# Fitting an antibody to a lactococcin 972 family bacteriocin

How does an antibody cover oily side chains without stranding the polar groups among them? That is the problem posed by this site on a lactococcin 972 family bacteriocin from Alloscardovia omnicolens, where aromatic rings, charged groups and backbone lie close together.

Target sequence: MLISLIPISSASAAEAWPNEGGHWIYGAIFPQAYSNYYHANRCHGSTVAASNKRLRTVDIAPGKWAEAHIWWYEGTAQYYYRVC

Starting antibody Fv: VH: EVQLVESGGGLVQPDGSLRLSCAVSGYTFRRPFNMNWIRQAPGKGLEWVASVFGFSNKNYNPSVKGRITISRDDSKNTFYLQMNSLRAEDTAVYYCARPGIYFGPDDKEVWGQGTLVTVSS VL: DIQLTQSPSSLSASVGDRVTITCRASQSVREDGIDFLNWYQQKPGKAPKLLIYAASRLQSGVPSRFSGSGSGTDFTLTISSLQPEDFATYYCQQLTEDYSTFGQGTKVEIK

A model of the two together, with the target as the first chain:
């Protein structure tokens, strides 16, 4: 699990390959902020949060994308991935 | 750089079907891609048709819901707009467009050139 | 749904003029402190180009003579000093989580 804070005042996108494996893509693209996580071998999920909005995916089977998004807000969003 | 190319437009009879394609280049399709289908009837203004955000979040203009379906094929880096039960008011140039509010020099708004759909008997 | 009405429908102006275009929404486009309202420029035979997003934020690569203002239901696009390349049709667009609509357009012509 990794917490990353990206300023909402500027649109952004980021990409990472976490130590737990998989492919994590997260950021803000008006009008949304998103956290998407793929893992070929493990149960996994993702979360995005900002202000009073939060979406945490259910546990996703290996070989599928976990996709979390919220309607974009002014301010800072928080992005997470997890393995089960 | 990201490029979008629409195809599949043409002349079709009322109540017919067409599938429009939006081929994406300069982008690896395993990433989320926000994309809009927007149309413009000759001499008229812009009208939103459908959107996809990320991989699976799809929304449709109520006036076309049930007749139009957006889909994607990751192996071909292509989005599709399936159009059924076409009517004269569906005559328009159809654009696919990626909204361009990303950081980075190559992460800009991109529109295709448009493809013309003509519905006439 | 939210209807957008632009004023004027067309205008004639000279190079160097200050031009203002308004967009009025039938319902507020403001949600959680953000106005979900964009401005586009379109030239004949060309795809539209995004100028302003979130009511007042200038898109990358757009000249600073373009600015957006307003909140809620009333919005304005301003071109501070009109240039030859700015003769075009301008559209406002609103976005909700479920749908989007455009204004009818404002044509800016050379006087």

Numbering runs sequentially along each chain, and antibody residues are marked heavy or light. All structures are modelled, and each effect on binding comes from a computed interface score rather than an experiment. Every mutant is made from, and compared with, the best design so far.

## 1. CDR-H2 and CDR-H3

Q: What does heavy F53L + I101F + F103G do?

A: Predicted affinity falls. Originally, heavy F53 rests against target P31 and Q32, heavy I101 against target F30, and heavy F103 against target S12. The mutant cannot be placed reliably, so its contacts are unknown and no single change can be blamed.

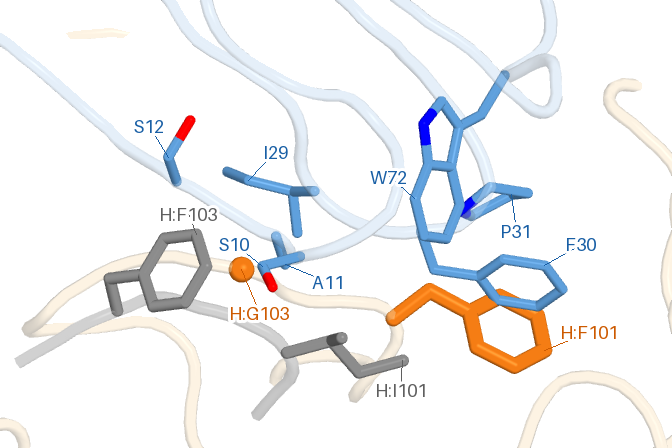
Heavy I101F + F103G, laid onto the earlier pose near target S12, I29 and F30, with old side chains gray, new ones orange and target residues blue. Here and below, any dashes link polar atoms that lie close in one sampled model; the text counts only contacts that most of the models share.

## 2. CDR-H2, CDR-H3 and CDR-L2

Q: How does heavy F55L + heavy F103L + light R57G fare?

A: It is inferior by the score. Heavy F55 lies against target W65 and E67, heavy F103 meets target S12, and light R57 forms a salt bridge with target E74. Removing the rings and the charge may cost contact, but the mutant's pose is too uncertain to tell.

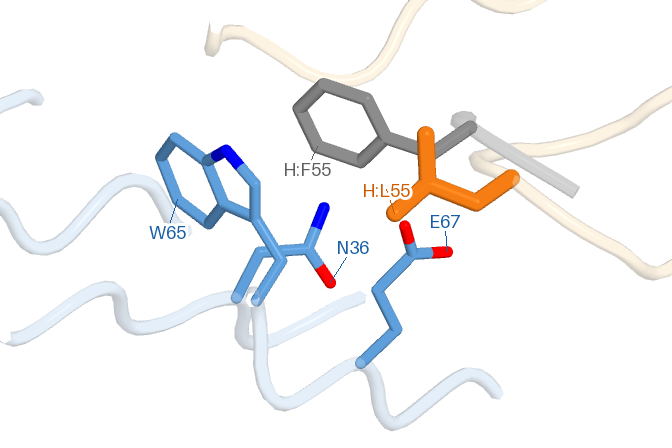
Heavy F55L with target N36, W65 and E67.

## 3. CDR-H3, CDR-L1 and light framework

Q: What follows from heavy Y102N + light F36M + light Y53G?

A: The combination is computed to be unfavorable. Heavy Y102 contacts target I29, while light F36 and Y53 together cover target F30, P31, W71 and W72. Less aromatic cover for this oily patch is a plausible cause, though no dependable pose emerges.

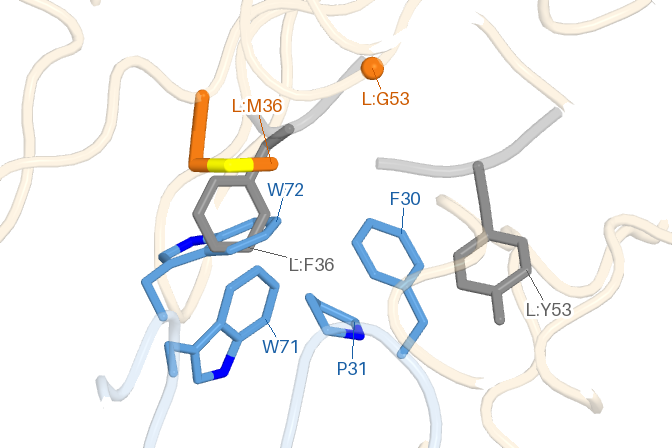
Light F36M + Y53G with target F30, P31, W71 and W72.

## 4. CDR-H3, CDR-L1 and CDR-L3

Q: What is the effect of heavy I101Q + light N38Y + light L95Q?

A: Predicted affinity falls. Heavy I101 and light L95 both lean on target F30, which light N38 only grazes. Polar glutamines may suit that ring poorly, but the model cannot settle on a binding arrangement.

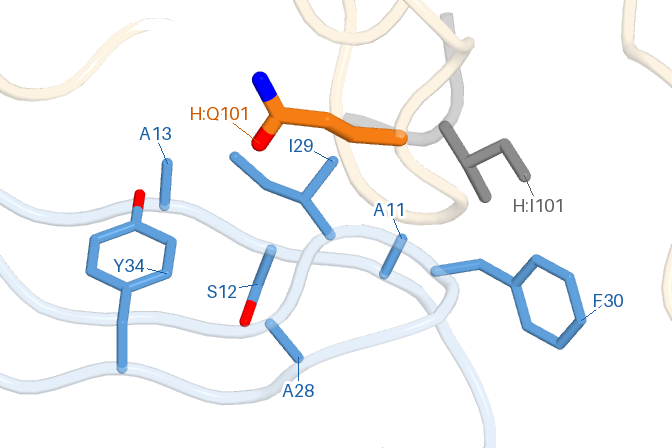
Heavy I101Q, laid onto the earlier pose near target S12, I29 and F30.

## 5. CDR-H3

Q: What does heavy G100M do alone?

A: By the score, it is inferior. Heavy G100 has no consistent contact with the target, and the mutant's placement is uncertain, so contacts offer no explanation. Methionine may fit poorly in the loop as it stands. The starting design remains the best so far.

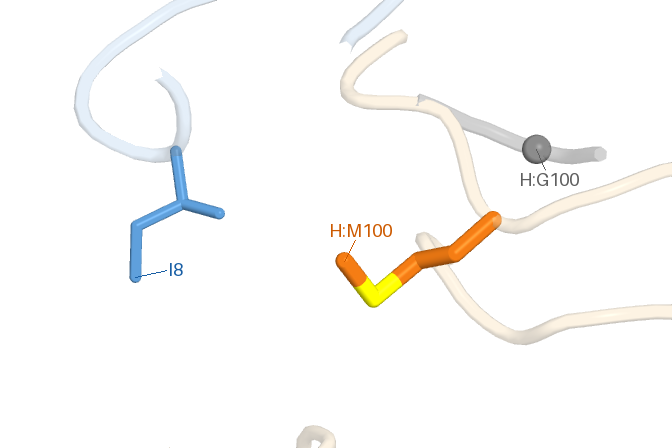
Heavy G100M with target I8.

## 6. CDR-H1, CDR-H3 and CDR-L3

Q: How does heavy R30S + heavy F103D + light T96S compare?

A: Predicted affinity rises, and all three changes are kept. Heavy R30 only brushes target W65, whereas serine makes a backbone hydrogen bond to it. Heavy D103 retains the contact with target S12, suggesting that this polar spot needs no ring. Light 96 stays marginal to target W71. The credit cannot be divided.

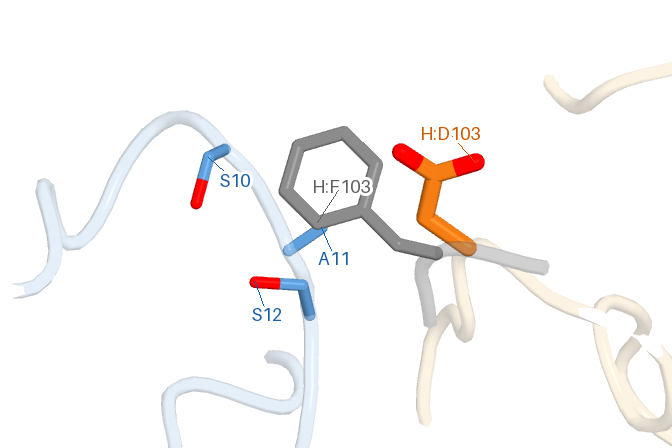
Heavy F103D with target S10, A11 and S12.

## 7. CDR-H2 and CDR-H3

Q: What happens with heavy F55P + G100M + Y102L?

A: The mutant is superior by the score and becomes the best design so far. Heavy P55 keeps target W65 and E67 and adds target N36, though the backbone bond to E67 goes. Heavy M100 and L102 form backbone-to-backbone hydrogen bonds with target F30 and A28, respectively. Both also press against F30, and the leucine reaches target A28 and Y73 in place of the tyrosine's contact with I29.

Elsewhere, heavy N34 gains target I29, heavy N57 loses its bond to target H69, and light F36 and A54 leave target F30. G100M was unfavorable alone, so its effect apparently depends on the surrounding sequence.

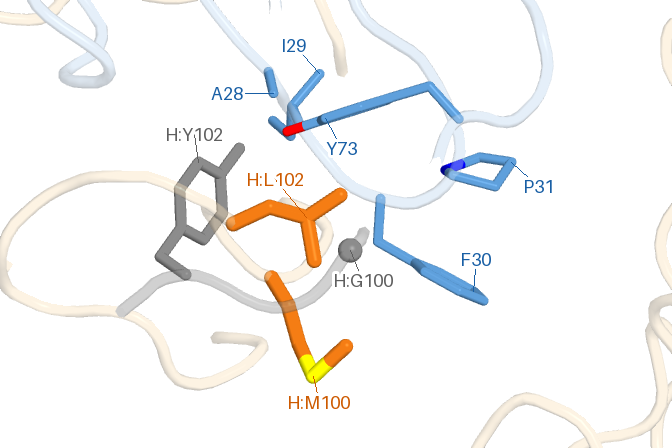
Heavy Y102L + G100M with target A28, I29, F30 and Y73, the old binder laid onto the new pose.

## 8. CDR-H1 and CDR-H2

Q: What does heavy F29I + F53I + G54M do?

A: It is computed to be unfavorable and is dropped. Heavy 29 stays clear of the target, and heavy I53 only skims target Q32, which phenylalanine lay against. Heavy M54 gains target E67 and H69, and heavy R31 meets target E15. These gains may not repay a looser fit at Q32 or the loss of glycine's flexibility.

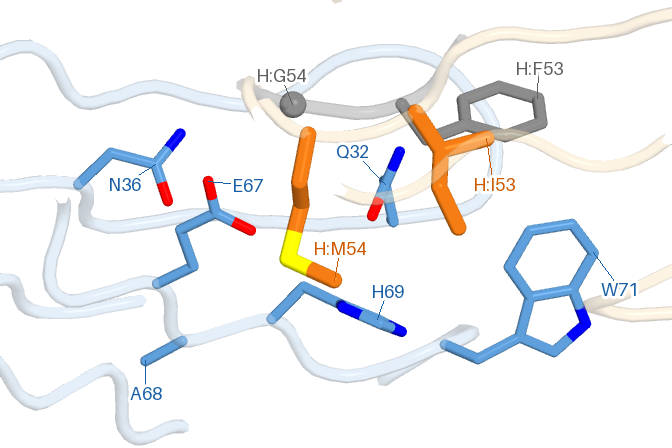
Heavy G54M + F53I with target Q32, N36, E67 and H69.

## 9. CDR-H1

Q: What is the effect of heavy N34Y?

A: Predicted affinity is essentially unchanged, and asparagine stays. The tyrosine keeps the contact with target I29 and also reaches target Y34. Touching more of the target does not necessarily improve the score.

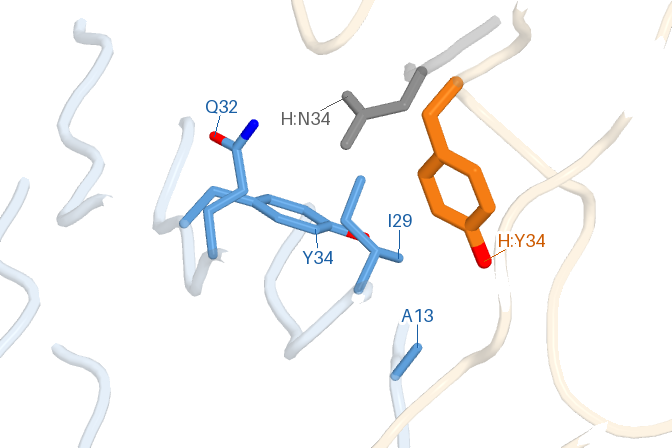
Heavy N34Y with target I29, Q32 and Y34.

## 10. CDR-H1, CDR-L1 and CDR-L3

Q: How does heavy F33L + light F36D + light L95Y fare?

A: It is inferior by the score and is set aside. Heavy L33 loses target I25. Light D36 keeps target W71 and hydrogen-bonds to target Y73, but gives up P31 and W72. Light Y95 spreads from target F30 to P31 and W71, and light R57 regains its salt bridge to target E74. Lost aromatic cover and a charge beside oily rings may outweigh these additions.

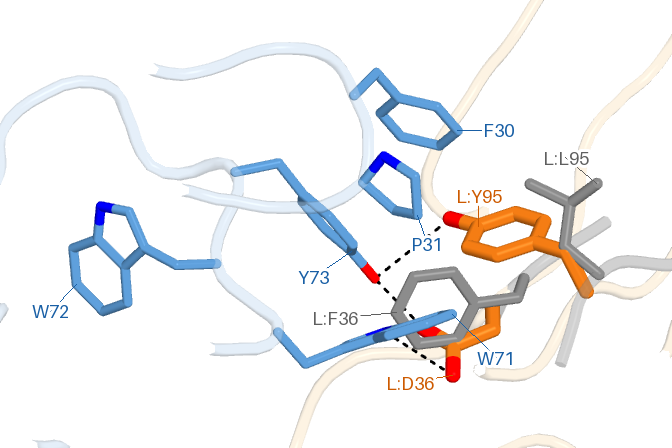
Light L95Y + F36D with target F30, P31, W71, W72 and Y73.

## 11. CDR-H3

Q: What does heavy P99G do?

A: The change is computed to be favorable and is carried forward. Proline sits against target I29 while glycine scarcely reaches it, so contacts do not explain the gain. A freer backbone may help the neighboring heavy M100 and L102 settle against the target.

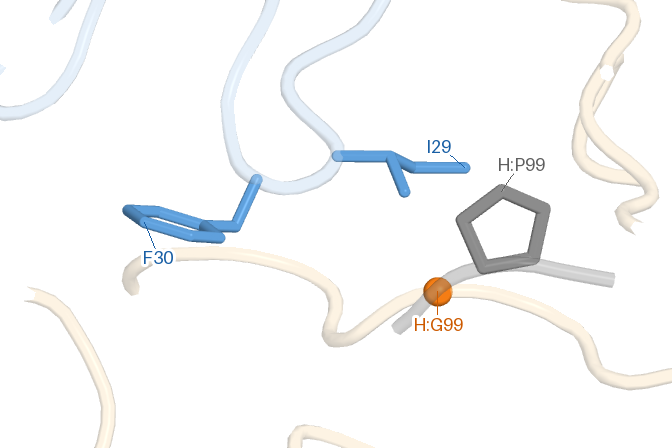
Heavy P99G with target I29 and F30.

## 12. CDR-H1 and CDR-H2

Q: What follows from heavy R31N + N34W + F53Y?

A: Predicted affinity falls sharply, and the mutant is discarded. Heavy 31 trades a salt bridge with target E15 for contact with target I25, while heavy S30 picks up a hydrogen bond to E15. Heavy W34 extends from target I29 to Q32 and Y34, and heavy Y53 still meets Q32. Crowding by the larger side chains is possible, but the contacts do not establish a cause.

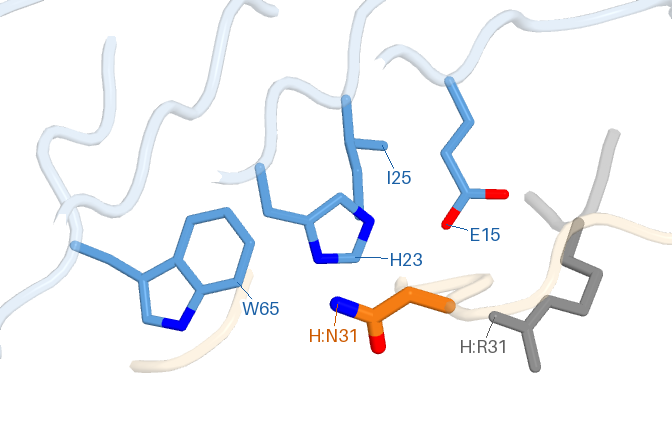
Heavy R31N with target E15, H23 and I25, the old binder laid onto the new pose.

## 13. CDR-H1

Q: What is the effect of heavy R31G?

A: The score is about level, so arginine stays. The salt bridge to target E15 disappears, but heavy F29 now contacts E15 and heavy S30 hydrogen-bonds to it. These neighbors seem to compensate, making the lost bridge an unlikely sole cause of the previous mutant's drop.

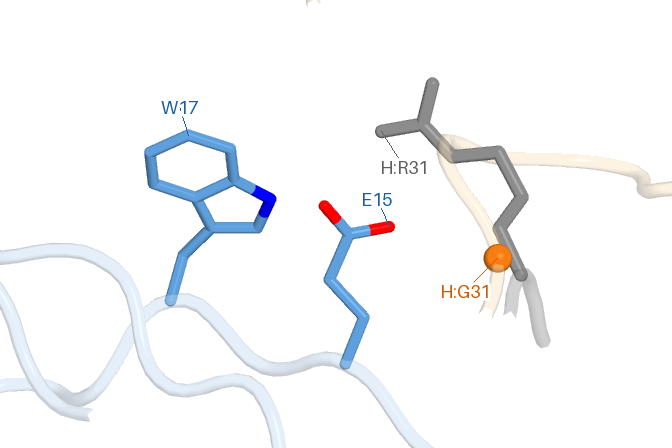
Heavy R31G with target E15 and W17.

## 14. CDR-H3, light framework and CDR-L2

Q: How does heavy L102E + light Y53F + light A54G compare?

A: It is far inferior by the score and is not kept. Heavy E102 hydrogen-bonds to target Y73 but loses leucine's backbone bond to target A28 and its contacts with A28 and F30. Light F53 still covers target F30, while light G54 loses a faint touch there. A charge in this nonpolar spot is the likeliest cause, though it is not tested alone.

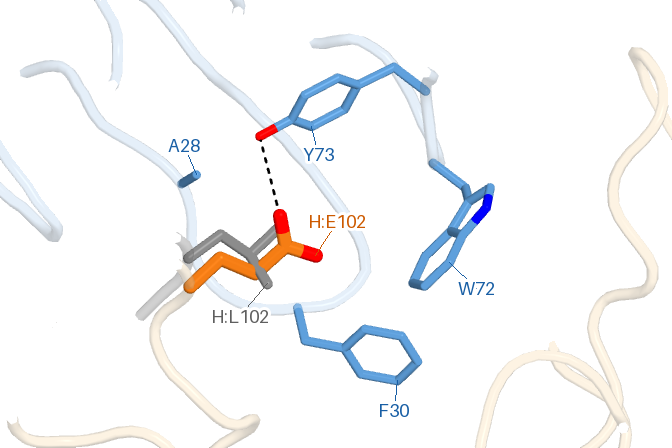
Heavy L102E with target A28, F30, W72 and Y73.

## 15. CDR-H1, CDR-H3 and CDR-L3

Q: What happens with heavy S30W + heavy R98I + light E97T?

A: The set is computed to be strongly unfavorable and is dropped. Heavy W30 loses serine's hydrogen bond to the target A13 backbone, and heavy I98 loses a glancing contact with target I29. Light T97 gives up the bond to target H69 and most contact with W71. The unchanged heavy M100 and L102 also lose contacts, including the backbone bond to target A28, suggesting that the disturbance spreads.

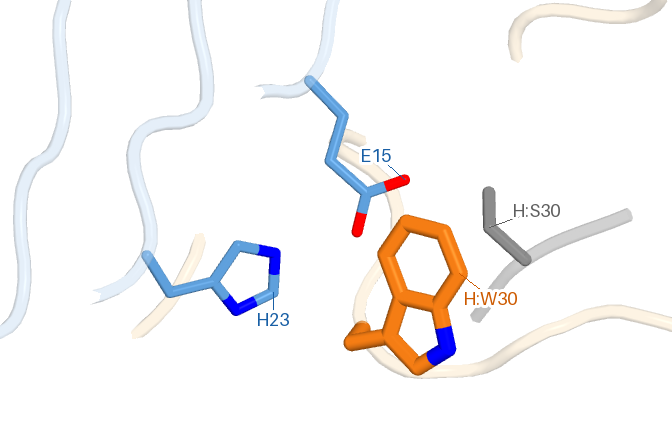
Heavy S30W with target E15 and H23, the old binder laid onto the new pose.

## 16. CDR-H1, CDR-H2 and CDR-H3

Q: What does heavy R31G + F53L + I101Y do?

A: Predicted affinity rises, and the changes are kept. Heavy F29 and S30 again take over target E15 from the arginine. Heavy L53 makes a backbone hydrogen bond to target Q32, replacing the ring's contact. Heavy Y101 keeps target S12 and I29, adds A13 and hydrogen-bonds to its backbone.

R31G was neutral alone, so the gain probably involves the other two changes. F53L also appeared in the unfavorable first mutant, a reminder that a combination's outcome does not judge each member.

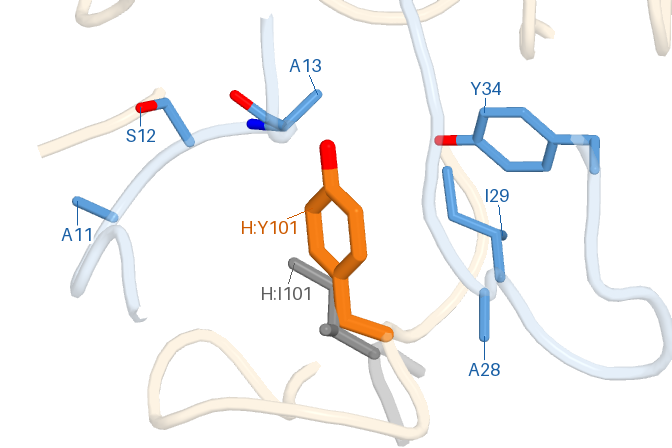
Heavy I101Y with target S12, A13, I29 and Y34.

## What this target wants

The last mutant is the best overall, with a confidently modelled interface and a score far superior to the start's. It carries heavy R30S + R31G + F53L + F55P + P99G + G100M + I101Y + Y102L + F103D and light T96S.

Final sequence: VH: EVQLVESGGGLVQPDGSLRLSCAVSGYTFSGPFNMNWIRQAPGKGLEWVASVLGPSNKNYNPSVKGRITISRDDSKNTFYLQMNSLRAEDTAVYYCARGMYLDGPDDKEVWGQGTLVTVSS VL: DIQLTQSPSSLSASVGDRVTITCRASQSVREDGIDFLNWYQQKPGKAPKLLIYAASRLQSGVPSRFSGSGSGTDFTLTISSLQPEDFATYYCQQLSEDYSTFGQGTKVEIK

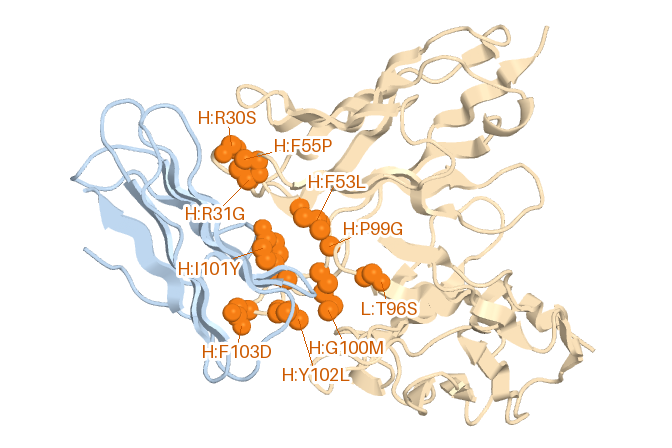
The final complex, with the target pale blue, the binder pale orange and changed side chains as orange spheres.

The predictions favor a CDR-H3 that pairs its backbone with target A28 and F30, using nonpolar heavy M100 and L102 after a flexible G99. Heavy Y101 supplies a ring and a hydrogen bond at target A13, and heavy D103 bonds to target Y79.

They also favor oily cover: aromatic light F36 and Y53, with aliphatic I34 and L95, over target F30, P31, W71 and W72, and heavy F33 and compact P55 against target W65. Polar partners complete the interface, with heavy S30 at target E15, heavy S56 at target E67, light E97 at target H69 and light D32 at target K53.

The predictions argue against charge at heavy 102 or light 36, bulk at heavy 30, and stripping aromatic rings from the light chain's contact surface. These cautions come from combined changes, so each remains an inference.